# Designing a minibinder for ribosomal protein bS6

Our target is bS6, a protein of the small ribosomal subunit, from Campylobacterota. The binder is a helical miniprotein of 69 residues.

Target sequence: MNNYEILYVLKPTLTDEETAANIAKIEAILVREGAEILATNNMGMRKLAYPVEKNERGVYTIVYFKSEGTVISELERNLKFNEEVIKYLTVRYTKVKEVAQFEKLVTAANKIAEAKVEEAVVEQTPTEEPITEEPTTEAIATETETATETKTEA

Starting design: QSEEEREEREARRLAAEMVREARREDKDFDSRSKKEQFYILAMYVVQAKGVEEKIIKKIALYFRRLYSQ

Co-folded model of the target and the binder:
């Protein structure tokens, strides 16, 4: 099992949903091929050093993972054929100092993800009025009553 | 290995060139956080032209060591 980092850049024209779908697709390839994903750093939209295929910006993502070397060939093949991926670069961490740095990067990336979750939880705390106690069924019941007037009760 | 040492020297030379270019394009580069400095330099690494892949990967590792928290 080797320590890898993949940096890839997606087209800036993707919606947030398309961006998330592509990130999920790439991570699914890693998992399918037997990689252990340790962390993902979503760096967001950034200006390129120079335009690539008329794009001046791109969405950067870094994934830290462990895998056999054969996974890299399949990953890069899939990235090459993905029209939404502008650039990619895979780095292997082998030397002792490099592996130590890799572990720090994984820890830092996971701390960023934890901070985002805490921020969302704080935002959610004032709305702790429980959606579970205001059942989604109340909104559905309104739609059901409309449909019921035409379907079941009608 | 003599070839490995040569590749390391070339990677450091090119990394220094990328830092100089980043400084020319961004007057505030040195005052940015190391994380932001790395993100800027990563763009130069990913977009490098005419450089062997193994040298590019050494540059990336070098920047990871120097500019990452």

The binder meets the target mainly through two helices. Helix 2 lies along the target's strands and the loop containing L48, A49 and Y50. Helix 3 crosses target L89, V91 and Y93 and reaches a target helix at Q101 and L105.

Every structure and outcome here is computed rather than measured. Each design makes one substitution in the current lead, initially the starting design.

## 1. M43F

With M43F, predicted binding deteriorates sharply. The binder's M43, in helix 2, rests against target K47, L48 and Y60, whereas the phenylalanine variant has no reliable placement. A rigid ring may not fit where a flexible chain does.

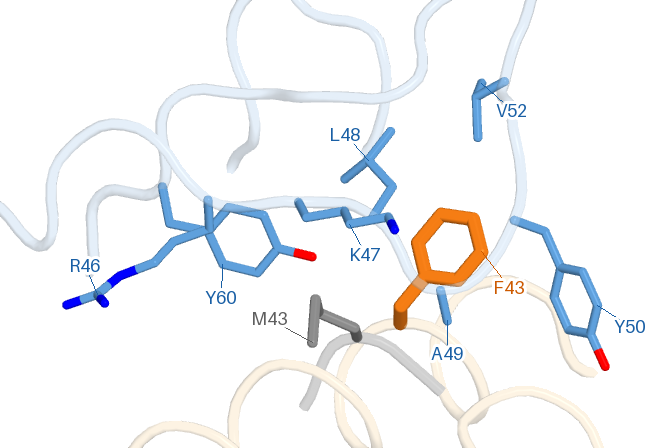
M43F near target K47, L48 and Y60, with the old side chain gray, the new one orange and target residues blue. Dashes in these pictures mark polar contacts in a single prediction; the description keeps to bonds found in a majority of the models.

## 2. V46M

Judged against the current lead, V46M has a modelled hold that is neither firmer nor looser. Valine in helix 2 touches target L7 and K87. Methionine keeps both and reaches Y88 and L89, but the wider contact brings no evident benefit.

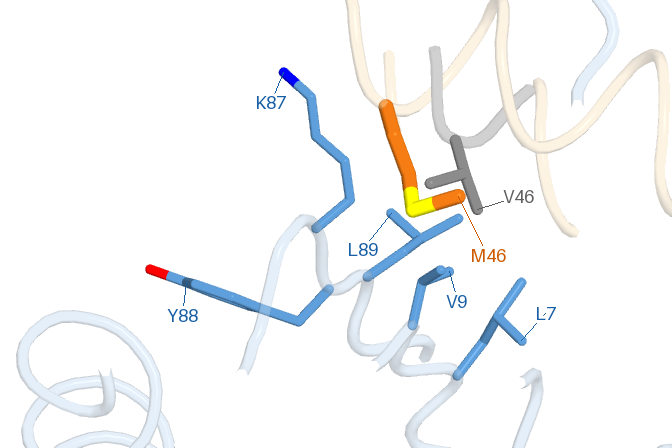
V46M beside target L7, K87, Y88 and L89.

## 3. M43Q

Introducing M43Q lowers predicted affinity. Glutamine is about as long as methionine, yet no dependable binding arrangement emerges. Its polar amide probably suits the patch around target L48 and Y60 less well than methionine's greasy tip.

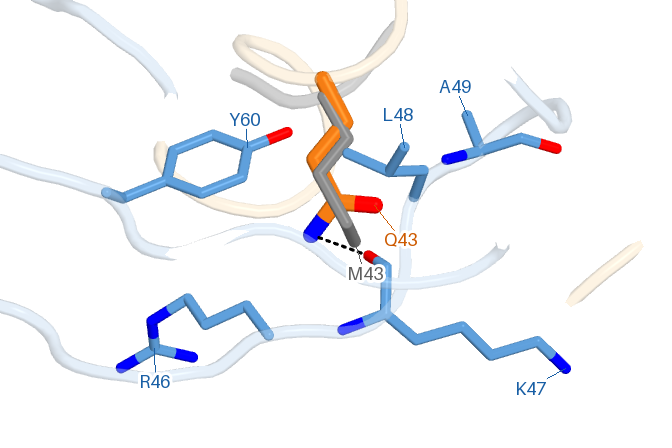
M43Q with target K47, L48 and Y60.

## 4. E4V

For E4V, predicted binding is essentially unchanged. Valine gives up the salt bridge from helix 1 to target K95 and makes no lasting contact in its place. The charge pair seems dispensable, as solvent-exposed ones often are.

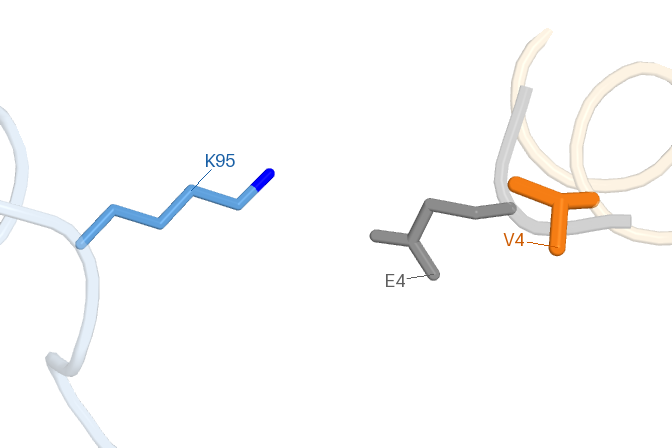
E4V and target K95.

## 5. Y44N

The Y44N variant's modelled grip is looser than the current lead's. Tyrosine in helix 2 covers target A49, and with asparagine the binder's position becomes uncertain. A short, polar side chain likely cannot replace the ring's broad nonpolar face.

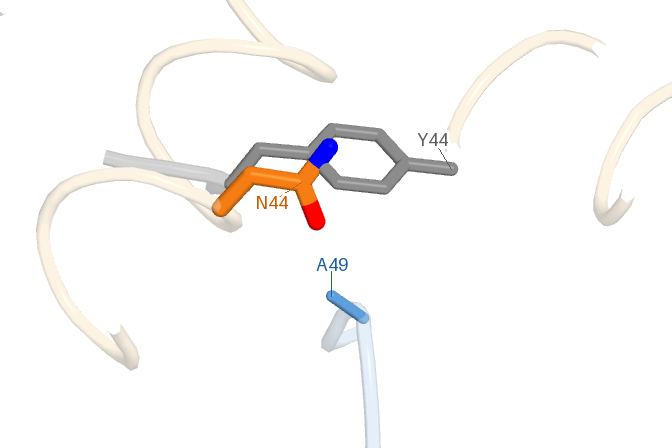
Y44N next to target A49.

## 6. Q47D

Putting Q47D into the binder decreases its expected affinity. This helix 2 glutamine nestles against target L48, A49 and Y50 and hydrogen bonds to the backbone of the latter two. The aspartate variant cannot be placed with confidence, plausibly because its side chain is shorter, charged and unable to donate a hydrogen bond.

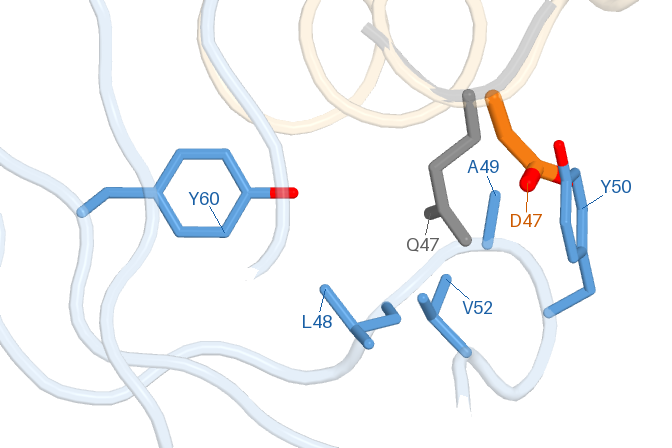
Q47D laid onto the earlier design's pose, with target L48, A49 and Y50.

## 7. Y44W

With Y44W, predicted binding improves. Tryptophan sits on target A49 just as tyrosine does, while binder M43 loses touch with target L48. No new partner explains the gain, though a larger ring may cover the alanine better, which would also fit the asparagine result. This design becomes the current lead.

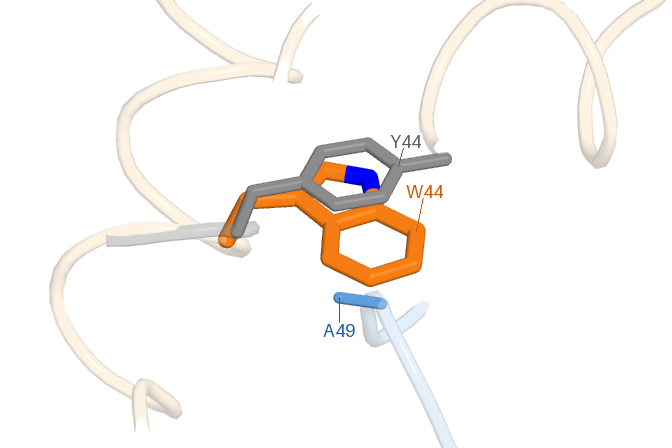
Y44W beside target A49.

## 8. V45A

Against the new lead, V45A has a weaker computed hold. The helix 2 valine only grazes target L89, and alanine makes no steady contact. Binder V46 also loses target Y88, and binder R64 moves a hydrogen bond from target Y93 to Y64. The valine may help set how the helices sit.

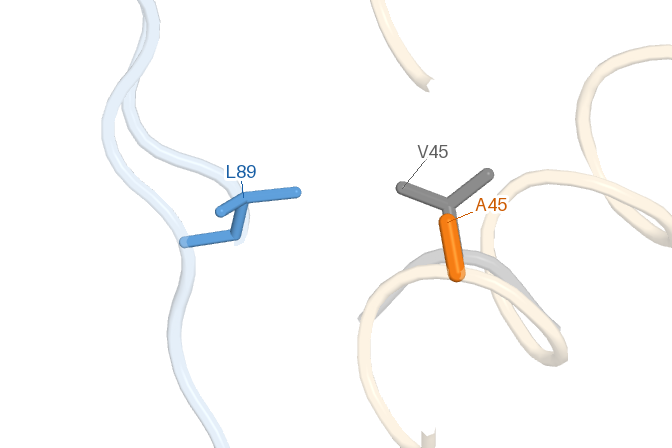
V45A near target L89.

## 9. M43Q

Introducing M43Q, now alongside W44, reduces predicted affinity. In the current lead, methionine lies against target R46, K47 and Y60. Glutamine keeps Y60 and hydrogen bonds to the K47 backbone, but no longer packs against R46 or K47. The polar bond apparently does not repay the lost packing.

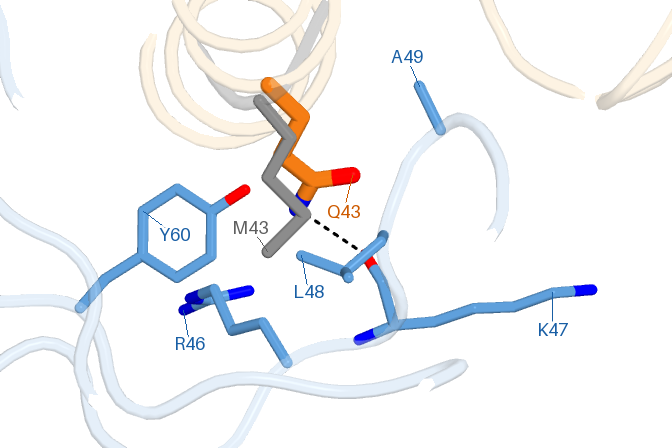
M43Q with target R46, K47 and Y60.

## 10. R65S

For R65S, predicted binding stays about level. This helix 3 arginine just brushes target Q101, and serine has no persistent partner, so there seems to be little to lose.

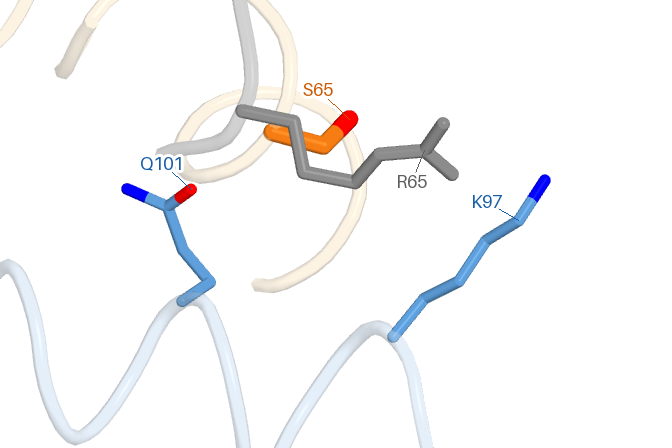
R65S near target K97 and Q101.

## 11. R64L

The R64L variant's modelled hold is far looser than the current lead's. This helix 3 arginine forms a salt bridge with target E5, hydrogen bonds to Y93 and leans on L105. With leucine, no trustworthy pose is found. Leucine offers nonpolar surface, but the site probably needs arginine's reach and charged tip too.

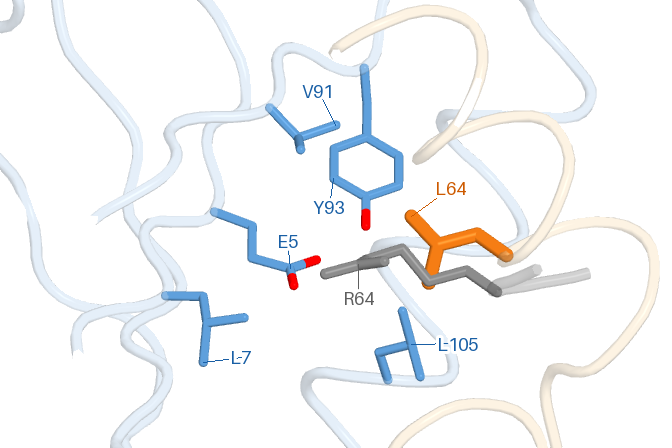
R64L among target E5, Y93 and L105.

## 12. A60Y

Introducing A60Y greatly increases predicted affinity. Alanine in helix 3 scarcely reaches target V91. Tyrosine packs against E5, L89 and V91 and hydrogen bonds to E5, seemingly filling vacant space with a ring for the nonpolar residues and a hydroxyl for the acid.

The pose also shifts. Binder K57 gains target V91, binder L61 leaves target E98, and binder R64 trades its hydrogen bond with target Y93 for one with Y64. Some of the benefit may come from this reseating. The design becomes the current lead, carrying W44 and Y60.

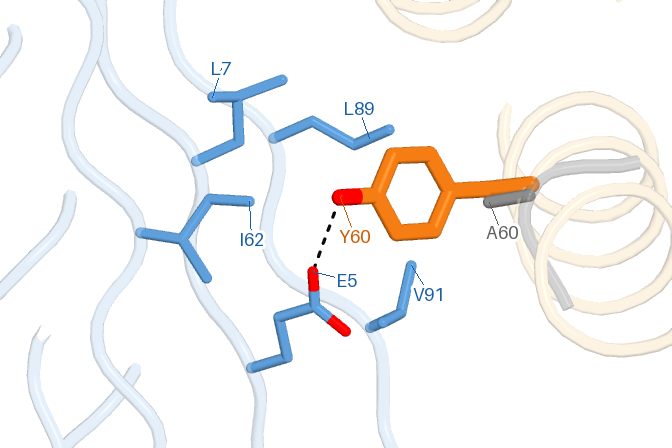
A60Y with target E5, L89 and V91.

## 13. Q37K

With Q37K, predicted binding is much the same. Neither side chain at this helix 2 position keeps contact with the target, so the added charge has no obvious partner.

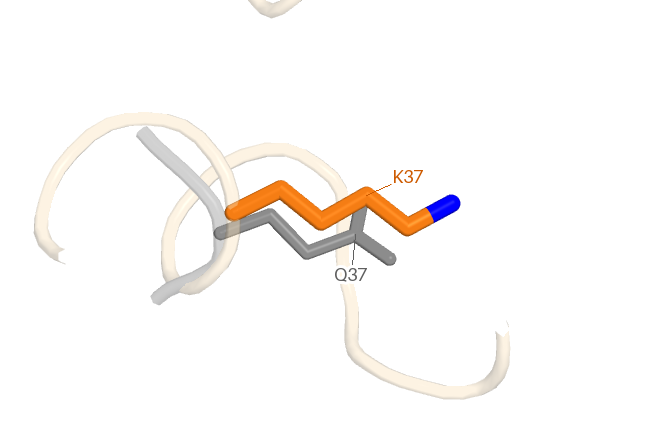
Q37K, with no target residue close enough to be drawn.

## 14. Q47I

Compared with the current lead, Q47I has a looser modelled grip. Isoleucine still touches target A49 and Y50, swaps L48 for V52, and retains the hydrogen bond from its own backbone to Y50. However, the side-chain bonds to the target backbone disappear, and binder V46 loses target L89. Together with the aspartate result, this suggests the loop needs glutamine's amide.

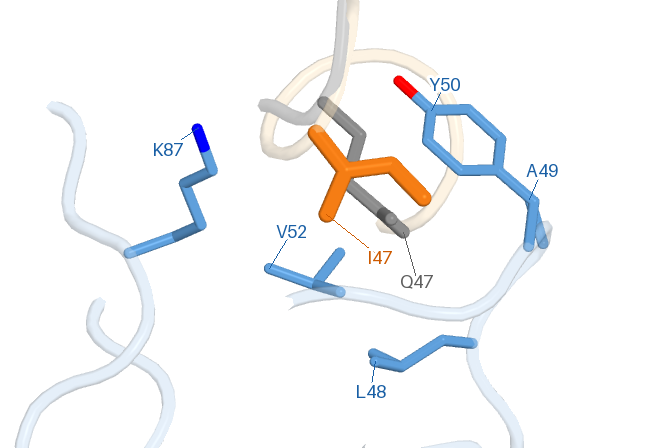
Q47I against target L48, A49, Y50 and V52.

## 15. A48V

Introducing A48V leaves expected affinity about where it is. In the loop after helix 2, both alanine and valine merely skim target Y50. Binder M43 picks up contact with target R46, to no clear effect.

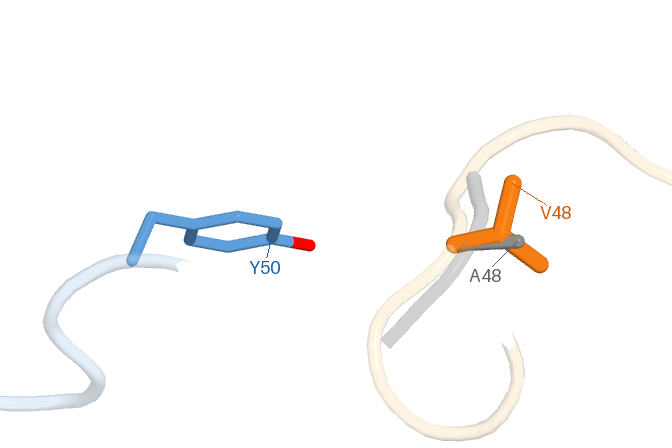
A48V near target Y50.

## 16. A42I

For A42I, predicted binding deteriorates. Alanine in helix 2 is only just within reach of target L7. Isoleucine presses against target L7 and M43, but binder V46 loses target L89. The added bulk may prop the helix away from its other contacts.

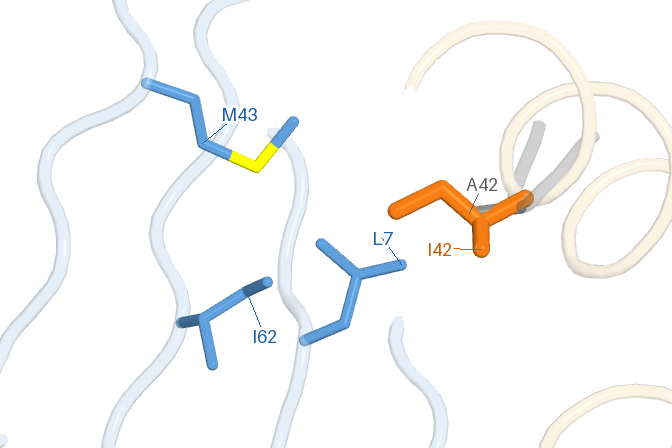
A42I with target L7, M43 and I62.

## 17. Y39M

Judged against the current lead, Y39M holds about equally well in the model. This helix 2 tyrosine hydrogen bonds to target N41 and rests on target M43 and R46. Methionine drops the bond, keeps the packing and adds target Y60. Binder M43 also gains target V9, and binder Q47 gains target K87. These contacts may offset the lost bond, or it may matter little.

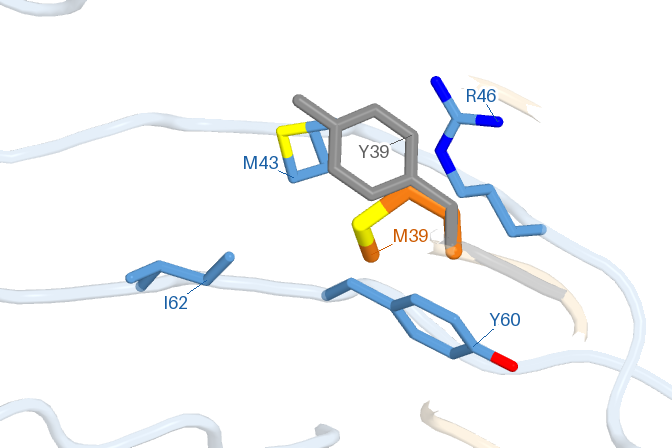
Y39M near target M43, R46 and Y60, with the old binder laid onto the new pose.

## What this target wants

The best design overall is design 12, which combines Y44W and A60Y. It is predicted to bind far better than the starting design, with a confidently modelled interface.

Final design: QSEEEREEREARRLAAEMVREARREDKDFDSRSKKEQFYILAMWVVQAKGVEEKIIKKIYLYFRRLYSQ

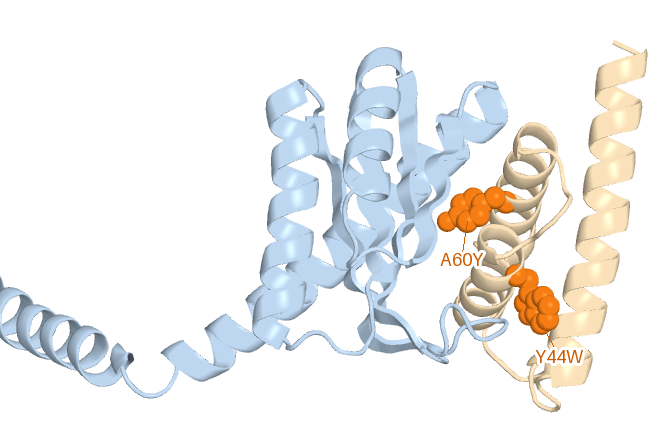
The final complex, with the target pale blue, the binder pale orange and the side chains changed by Y44W and A60Y as orange spheres.

On binder helix 2, the predictions favor flexible, nonpolar methionine at 43, a large aromatic at 44 to cover target A49, and glutamine at 47 to hydrogen bond with the target loop's backbone. Position 42 does better with alanine than isoleucine, and 45 with valine than alanine.

On helix 3, they favor tyrosine at 60, lying against target L89 and V91, and arginine at 64. Both make polar contacts with target E5.

Binder positions 4, 37, 39, 46, 48 and 65 each accept the one alternative tried, without gain. The predictions argue against a rigid ring or polar amide at 43, a small polar residue at 44, losing the amide at 47 and replacing the charged arginine at 64 with leucine. Extra contact alone is not enough: added bulk is favored at 44 and 60, neutral at 46 and costly at 42.